The binder covers a patch near the N-terminus of a UPF0223 protein from Bacillota, where a loop runs into a helix. The surface offers hydrophobic side chains to pack against, along with polar groups and exposed backbone for hydrogen bonding. The binder is an antibody Fv. All structures here are models, and every verdict on whether a change strengthens, weakens or maintains binding comes from computation rather than measurement.

Target sequence: MYDYPLDPSWSIDEITTVIALYNAVEKAYEGGIARHEFMNAYRAFTAIVDSQAMQKQLDRAFEKASSYSIYKVFKEAQKGVEWIQL

Starting Fv: VH: DVQLQESGPGLVKPSQSLSLTCTVTGYSITSLNFWNWIRQFPGNELEWMGYILNEEIIQYNPSLKSRISITRDTSKNQFFLQLNPVTTEDTATYYCARNPIEKKDIDYWGQGTLVTVSA VL: DIKMTQSPSLMSASPGEKVTMTCSASSSISNVYWYQQKPRSSPKPWIYLTSNLASGVPARFSGSGSGTSYSLTISSMEAEDAATYYCQQTSSSTPTFGAGTKLEIK

The predicted pose of the binder on its target:
Amino acid sequence: MYDYPLDPSWSIDEITTVIALYNAVEKAYEGGIARHEFMNAYRAFTAIVDSQAMQKQLDRAFEKASSYSIYKVFKEAQKGVEWIQL
Amino acid sequence: DVQLQESGPGLVKPSQSLSLTCTVTGYSITSLNFWNWIRQFPGNELEWMGYILNEEIIQYNPSLKSRISITRDTSKNQFFLQLNPVTTEDTATYYCARNPIEKKDIDYWGQGTLVTVSA
Amino acid sequence: DIKMTQSPSLMSASPGEKVTMTCSASSSISNVYWYQQKPRSSPKPWIYLTSNLASGVPARFSGSGSGTSYSLTISSMEAEDAATYYCQQTSSSTPTFGAGTKLEIK
């Protein structure tokens, strides 16, 4: 079990949105996820964390905790594959 | 089935501390959910008091921030409310409650415990 | 923080009537949540994410809305629907409830 990197200043809606992205990344590594499902979660995440610097900080913190990279899953989604599995 | 149950004293004197326990059965409080305290005043108004997600993510209603503490004991599957000091305006029915991450509604409420603050 | 205003505070309806109550937010929110409460009972989840019925909620209930304006509708009033209904938002860092709409049967 690992801790998700979260910001205490976020609302309930924001925390749940960011966790949904973390769950989508976990699915991509652990059994696969539909591209559209991942991209929906990713877009909602970037609307909350709209700084690329902050997105990179969270990606690194999440990778340190989980060993999974948000960015790598996003790059796979950009290739146009319909099913993302790492 | 998930059950939440409040316990603690029903009568507290002004200027003292209110302490309540929520005992959760049928579900682990270490699972990622918002574990809330909510109170209902005699006029039926509901007020969200705060939640604990884990020891690093705790939020309080700003109106209570100087007086409230929410903690948990994962070994007992319990979480706690402390409100100090109290006044007669804190007389209310106190609920512990869960928000699941996915649905965001408060899907399980405790039975509620009436706390009267009176000299 | 976001204030939730429910209207009306009190209403009555006869069996079979359509009932609509409203909940407005002081600034835009993503969704509203509705709870039903009967005397001497805890609130019960009723509608989540604006329009989804909680488990066990009769199909005569519906929810709708967006932005700052939301509503709960009962297509045909039943005696068991007499209760107080509360709306809630979770879009700001402080979740807030409306003051409630008390619905009575005529």

The prefixes H: and L: mark the heavy and light chains, each numbered sequentially, and residues without a prefix belong to the target. At the outset, H:Leu32 and H:Phe34 in CDR-H1 share a hydrophobic strip running from Tyr4 across Ile19 and Ile15 to Ile12. CDR-H2 meets the loop at Leu6, Pro8 and Trp10, CDR-H3 lies against Thr16 and Ile19, and CDR-L3 hydrogen-bonds to Ser11 and Asp13. Each candidate is built on and compared with the parent sequence, meaning the best design so far.

If H:Leu32Val, H:Glu56Trp, H:Ile57Leu and L:Ser91Asp are tested together, the candidate should come out far behind the parent sequence. No reliable pose emerges. In the parent, H:Leu32 packs against Tyr4 and Ile19, H:Ile57 covers Leu6 and Pro8, and H:Glu56 only grazes Pro8. L:Ser91 hydrogen-bonds to Asp13, so an aspartate there may bring like charges together, although no single replacement can be blamed.

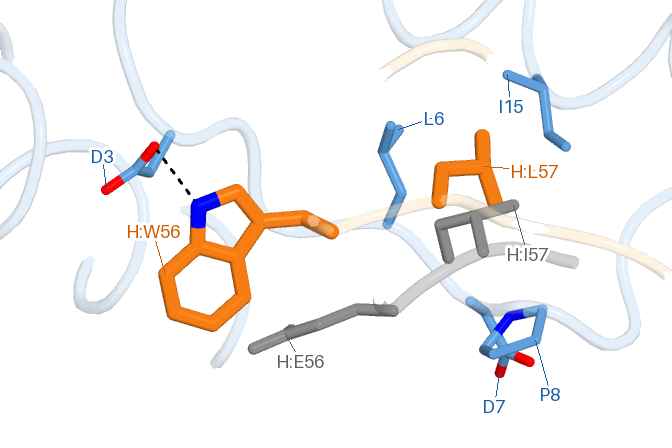
H:Ile57Leu and H:Glu56Trp near Leu6, Pro8 and Ile15, with old side chains in gray, new ones in orange and target residues in blue. These views use one predicted model apiece and draw its polar contacts as dashes; only those that persist from model to model count as bonds in the text.

With H:Leu53Phe, H:Gln59Arg, H:Ile101Leu and H:Asp105Asn, predicted binding holds steady. The larger ring at H:53 turns a marginal contact into packing on Leu6 and Ile19, while H:Arg59 rests on Ser9 and gives up the glutamine's hydrogen bonds to the Pro8 and Trp10 backbone. Gain and loss may cancel. H:Leu101 keeps Thr16 and Ile19, and H:105 stays clear of the target. The parent is retained.

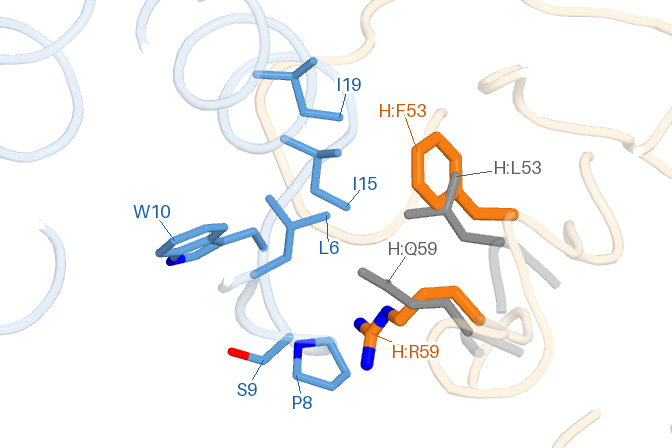
H:Gln59Arg and H:Leu53Phe with Leu6, Pro8, Ser9, Trp10 and Ile19.

For H:Leu32Phe with H:Ile57Ser, predicted binding deteriorates relative to the parent sequence. The phenylalanine keeps Tyr4 but loses Ile19. The small, polar serine scarcely reaches Leu6, where isoleucine covered both Leu6 and Pro8. Either loss of hydrophobic packing could account for the decline.

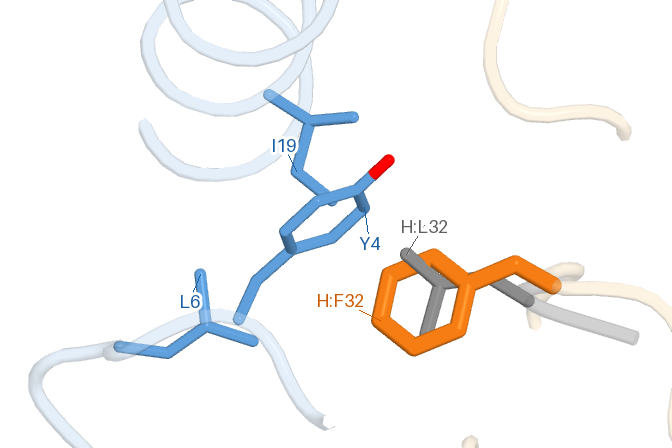
H:Leu32Phe with Tyr4, Leu6 and Ile19.

If H:Lys104Glu is tested, it should fall behind the parent sequence. This CDR-H3 lysine packs against Thr16 and hydrogen-bonds to it. The glutamate instead forms a salt bridge with Arg60, in a different binding pose. An attractive new charge pair is thus no guarantee of a better interface.

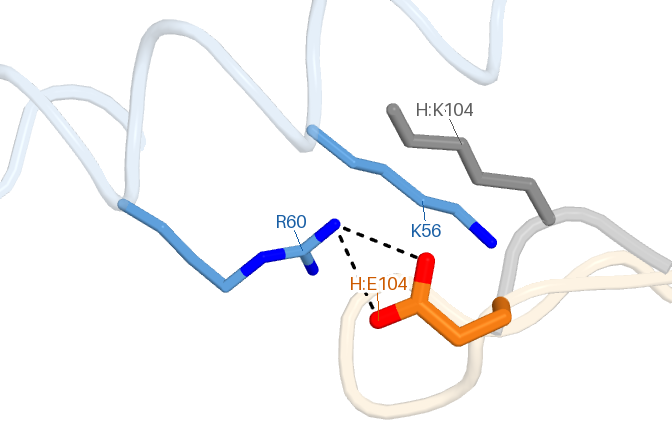
H:Lys104Glu with Lys56 and Arg60, the old binder laid onto the new pose.

With H:Ile57Glu and L:Ser91Arg, binding is predicted to weaken sharply. The model cannot place the Fv with confidence. One replacement puts a charge where isoleucine lay against nonpolar Leu6 and Pro8, and the other removes the serine hydroxyl beside Asp13. This pair alone cannot show which matters more.

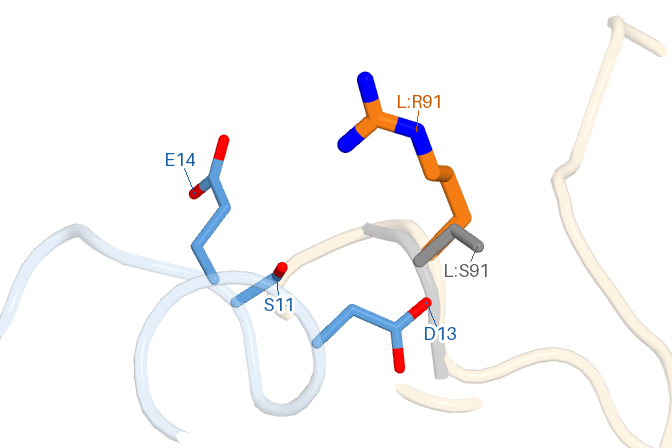
L:Ser91Arg with Ser11, Asp13 and Glu14, the candidate laid onto the parent's pose.

For H:Phe34Gln, H:Leu53Arg, H:Asn99His and H:Lys104His, predicted binding deteriorates greatly. Again there is no dependable pose. H:Phe34 had packed against Ile12, Ile15 and Thr16, H:Leu53 had lain near Leu6 and Ile15, H:Asn99 near Ile12, and H:Lys104 on Thr16. Bringing glutamine and arginine to so hydrophobic a surface is a plausible cause, though the effects cannot be separated.

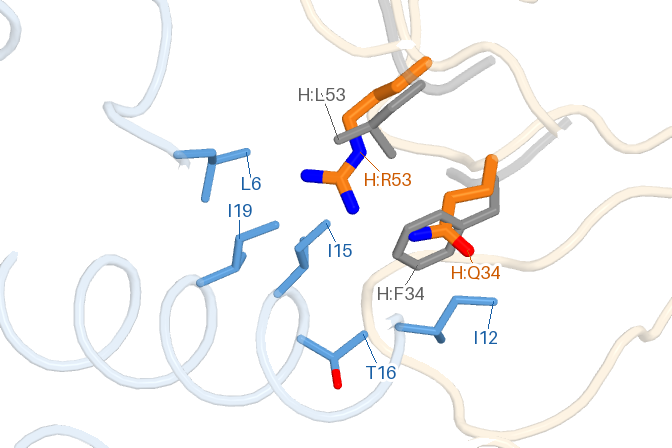
H:Leu53Arg and H:Phe34Gln with Leu6, Ile12, Ile15, Thr16 and Ile19, the candidate laid onto the parent's pose.

If L:Tyr33Met and L:Ser92Ala are tested, the candidate should come out level with the parent sequence. L:Tyr33 in CDR-L1 only brushes Asp13, and methionine makes no lasting contact. L:Ala92 stays loosely beside Ser11, where the serine skimmed Ser11 and Ile12. Both positions appear peripheral, and neither replacement is kept.

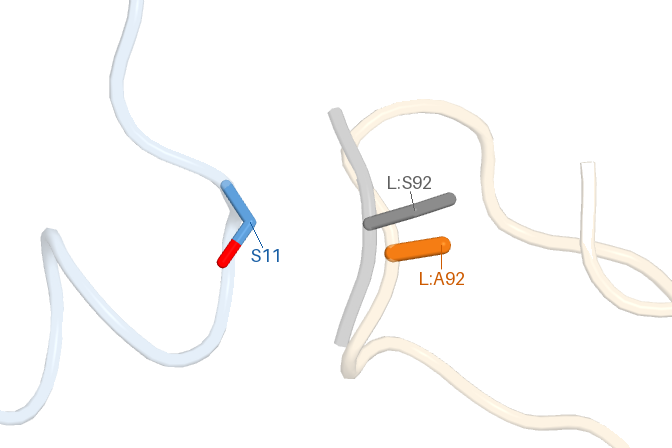
L:Ser92Ala with Ser11.

With H:Tyr51Pro and L:Ser92Thr, predicted binding weakens. Proline largely gives up the tyrosine's packing on Ile12, while L:Thr92 remains as marginal as the serine. H:Leu32 picks up Met1, but L:Thr90 loses both its Ile12 packing and its backbone bond to Asp13, and L:Ser91 loses a bond to Asp13 too. The loosened CDR-L3 grip may explain the result, whichever replacement causes it.

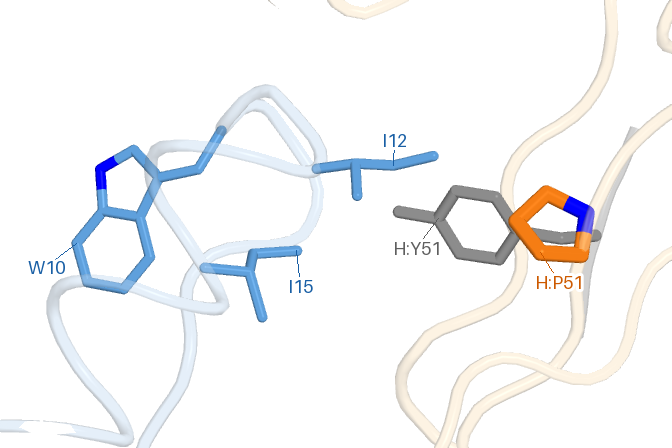
H:Tyr51Pro with Trp10, Ile12 and Ile15.

For H:Tyr51His alone, predicted binding is essentially unchanged. Histidine packs against Ile12 as tyrosine does, so a smaller ring seems adequate and the phenolic hydroxyl dispensable. The parent sequence stays as it is.

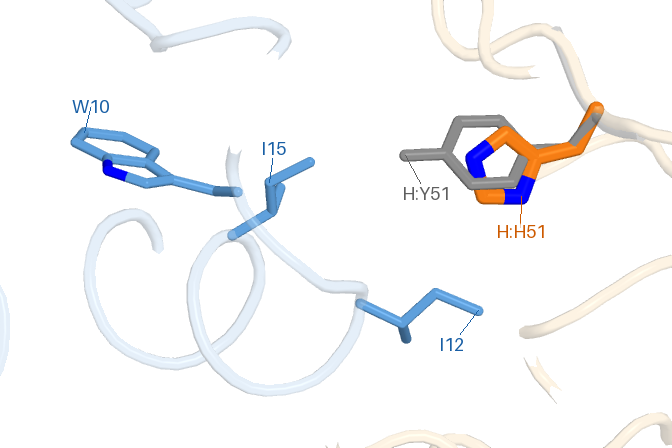
H:Tyr51His with Trp10, Ile12 and Ile15.

If H:Leu32Val, H:Tyr51Asn, H:Glu56Phe and L:Thr90Val are tested, the candidate should finish even with the parent sequence. Valine, similar in shape to threonine, preserves the Ile12 packing and backbone bond to Asp13 at L:90, losing only the hydroxyl's bond. H:Val32 trades Tyr4 for Met1, while H:Asn51 hardly meets Ile12 and H:Phe56 still only grazes Pro8. H:Phe34 loses Thr16 and L:Ser91 its backbone bond to Asp13, but a new salt bridge from H:Lys104 to Asp13 may compensate. Nothing is carried forward.

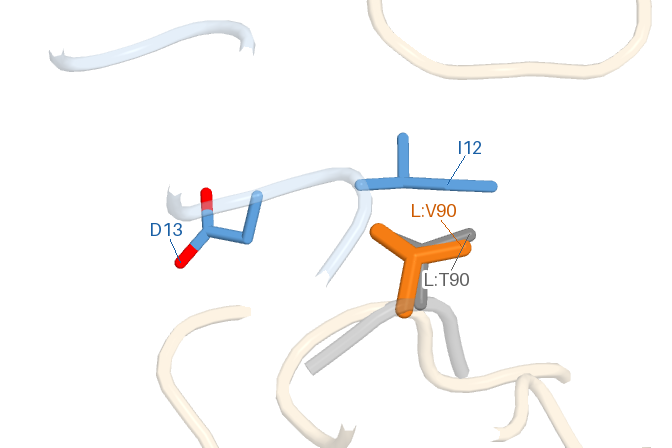
L:Thr90Val with Ile12 and Asp13.

With H:Tyr51Leu, H:Leu53Tyr, H:Ile57Thr and L:Ser30Arg, expected binding weakens severely. No trustworthy pose is found. Three replacements reshape the CDR-H2 face that meets Ile12, Leu6 and Pro8, and the fourth lies at the edge near Asp13. Threonine makes H:57 smaller and more polar, as serine did, but remains only one suspect.

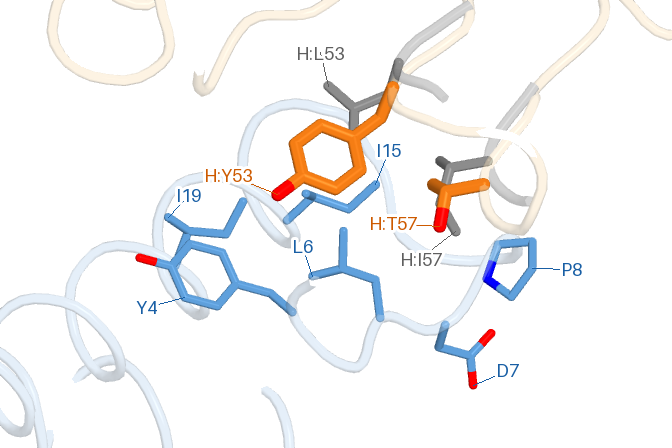
H:Ile57Thr and H:Leu53Tyr with Tyr4, Leu6, Pro8, Ile15 and Ile19.

For H:Lys104Phe, predicted binding declines relative to the parent sequence. The ring packs against Asp13 and Thr16 but cannot make the lysine's hydrogen bond, and both H:Phe34 and H:Ile101 lose their hold on Thr16. A rigid, bulky group here may crowd its neighbors off the helix.

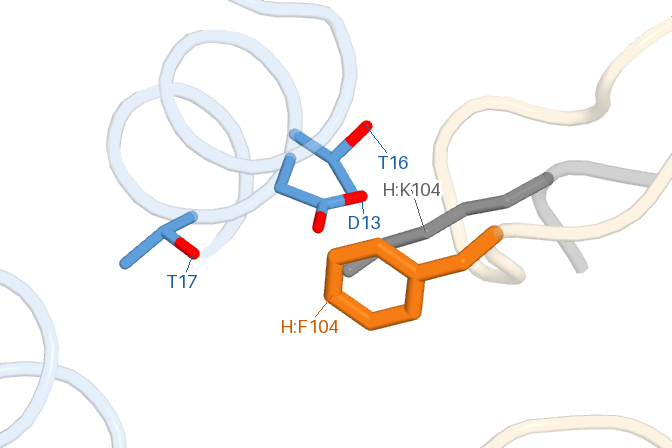
H:Lys104Phe with Asp13, Thr16 and Thr17.

If H:Tyr51His, H:Leu53Phe, H:Pro100Gly and L:Ser91Arg are tested, the candidate should come out ahead of the parent sequence. H:His51 keeps Ile12, and H:Phe53 packs against Leu6, Ile15 and Ile19, a surface well suited to its large nonpolar ring. L:Arg91 retains the backbone bond to Ser11 and exchanges the bonds to Asp13 for packing on Ile48. H:100 makes no stable contact as either residue. H:Ile57 gains Ile15, while H:Phe34 loses Thr16.

Broader packing may underlie the gain, but the credit cannot be assigned. Since arginine is tolerated at L:91 here, H:Ile57Glu becomes the likelier culprit in their earlier pairing. All four replacements enter the parent sequence.

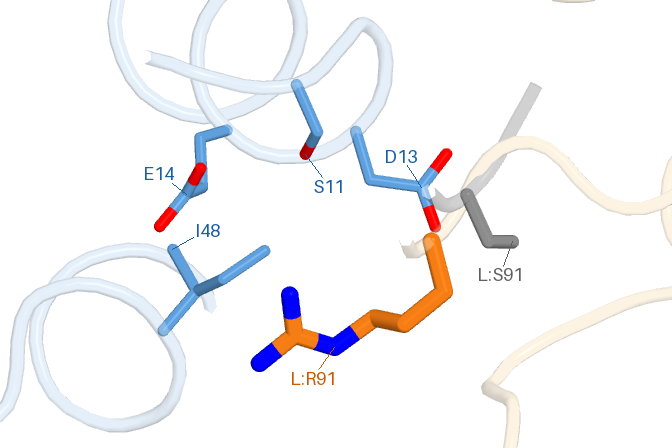
L:Ser91Arg with Ser11, Asp13, Glu14 and Ile48.

With H:Ile57His and H:Gln59Tyr, predicted binding weakens. Histidine hydrogen-bonds to the backbone of Asp7, Pro8 and Trp10 and still packs on Pro8 and Ile15, but loses Leu6. Tyrosine forfeits the glutamine's backbone bonds and sits loosely by Pro8. Although L:Ser93 adds a bond to the Ser9 backbone, the new polar contacts apparently do not repay what is lost.

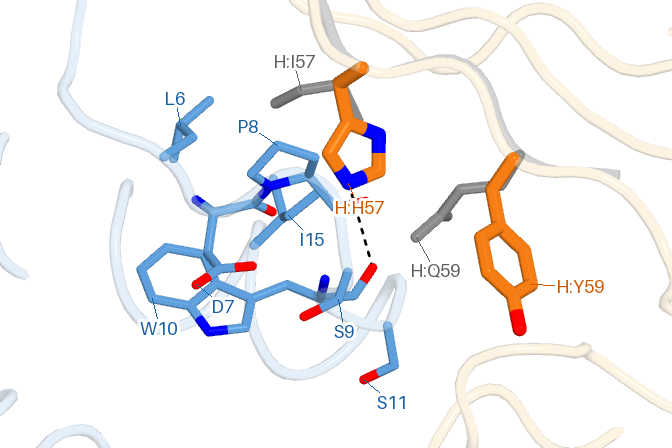
H:Ile57His and H:Gln59Tyr with Leu6, Asp7, Pro8, Trp10 and Ile15.

For H:Asn99Leu, predicted binding improves on the parent sequence. The asparagine in CDR-H3 hardly reaches Ile12, whereas leucine packs against it. Exchanging an amide for a hydrocarbon of similar size probably completes a nonpolar pocket around Ile12, outweighing the loss of H:Phe53's contact with Ile15. The replacement is carried forward.

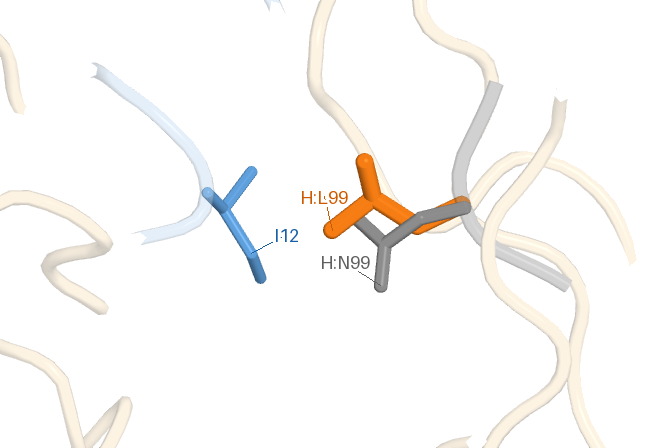
H:Asn99Leu with Ile12.

If L:Thr90Gly is tested, it should come out far behind the parent sequence. Threonine packs on Ile12 and bonds to Asp13 through both backbone and side chain, while glycine keeps only a faint contact with Asp13. Since valine was tolerated in an earlier combination, the branched side chain probably matters more than the hydroxyl, perhaps by holding the backbone in place.

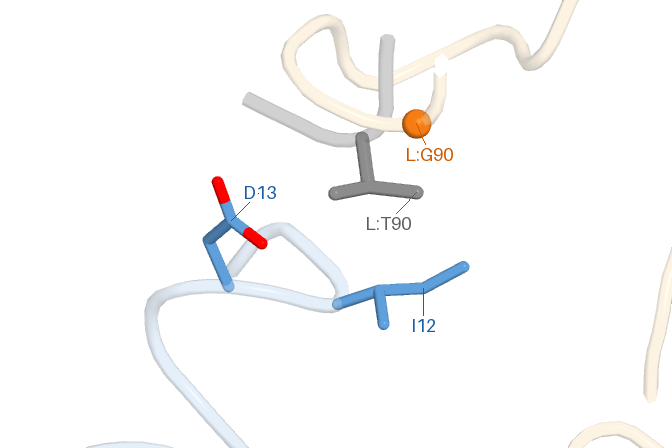
L:Thr90Gly with Ile12 and Asp13.

With H:Ile57Trp and L:Thr90Met, predicted binding weakens greatly. Tryptophan adds Asp7 to the isoleucine's contacts, and methionine keeps Ile12 but loses both bonds to Asp13. CDR-H1 gains packing on Ile19 and Asn23, yet H:Phe34 and H:Leu99 both leave Ile12, and H:Gln59 loses its bond to Pro8. The larger side chains seem to push the Fv out of register.

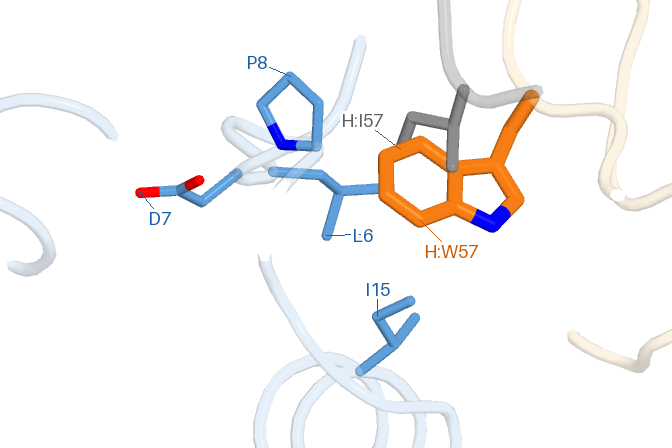
H:Ile57Trp with Leu6, Asp7, Pro8 and Ile15.

For H:Lys104Gly with H:Asp105Asn, predicted binding improves relative to the parent sequence. Glycine gives up the lysine's packing and hydrogen bond at Thr16, and neither new residue holds a steady target contact. However, H:Phe53 regains Ile15 and H:Ile101 gains packing on Ile19. A smaller, more flexible residue may let CDR-H3 settle against the helix, though the contribution of H:Asn105 is not isolated. Both replacements are kept.

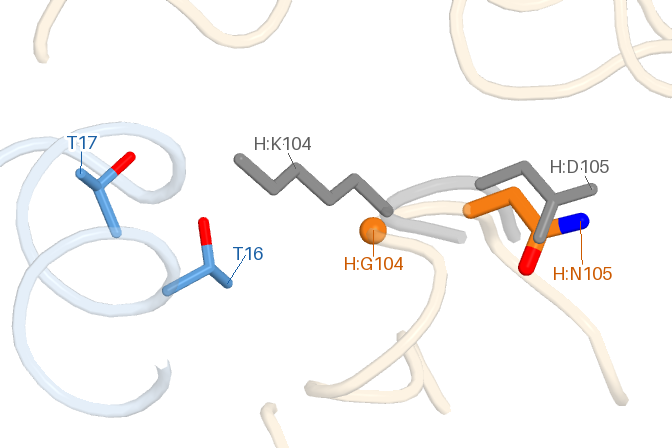
H:Lys104Gly and H:Asp105Asn with Thr16 and Thr17.

This candidate is the best overall, with a confidently modelled interface and predicted binding far better than that of the starting Fv. It carries H:Tyr51His, H:Leu53Phe, H:Asn99Leu, H:Pro100Gly, H:Lys104Gly, H:Asp105Asn and L:Ser91Arg.

Final Fv: VH: DVQLQESGPGLVKPSQSLSLTCTVTGYSITSLNFWNWIRQFPGNELEWMGHIFNEEIIQYNPSLKSRISITRDTSKNQFFLQLNPVTTEDTATYYCARLGIEKGNIDYWGQGTLVTVSA VL: DIKMTQSPSLMSASPGEKVTMTCSASSSISNVYWYQQKPRSSPKPWIYLTSNLASGVPARFSGSGSGTSYSLTISSMEAEDAATYYCQQTRSSTPTFGAGTKLEIK

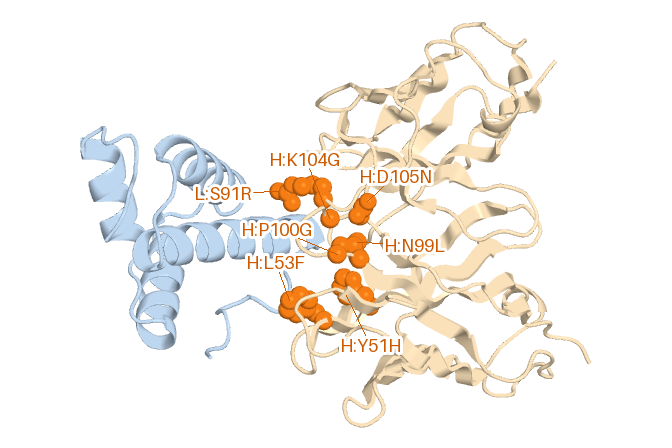
The whole final complex, with the target in pale blue, the binder in pale orange and side chains that differ from the start as orange spheres.

For this target, the predictions favor close packing around Ile12, supplied by H:Phe34, a ring at H:51, leucine at H:99 and a compact, branched residue at L:90. They favor nonpolar cover along the adjoining strip as well, with H:Leu32 on Tyr4, H:Phe53 on Leu6 and Ile15, H:Ile57 on Leu6, Pro8 and Ile15, and H:Ile101 on Thr16 and Ile19. Hydrogen bonds frame this core: H:Gln59 reaches the Pro8 and Trp10 backbone, L:Thr90 holds Asp13, and L:Arg91 bonds to Ser11 through its backbone while packing on Asp13 and Ile48.

The predictions disfavor glycine at L:90 and glutamate or phenylalanine at H:104, where the best design has glycine. Every candidate that replaces H:Ile57 also fares worse, although always in company with other changes. Above all, the models favor keeping the fit around Ile12 and Asp13 over adding bulk or new contacts that disturb it.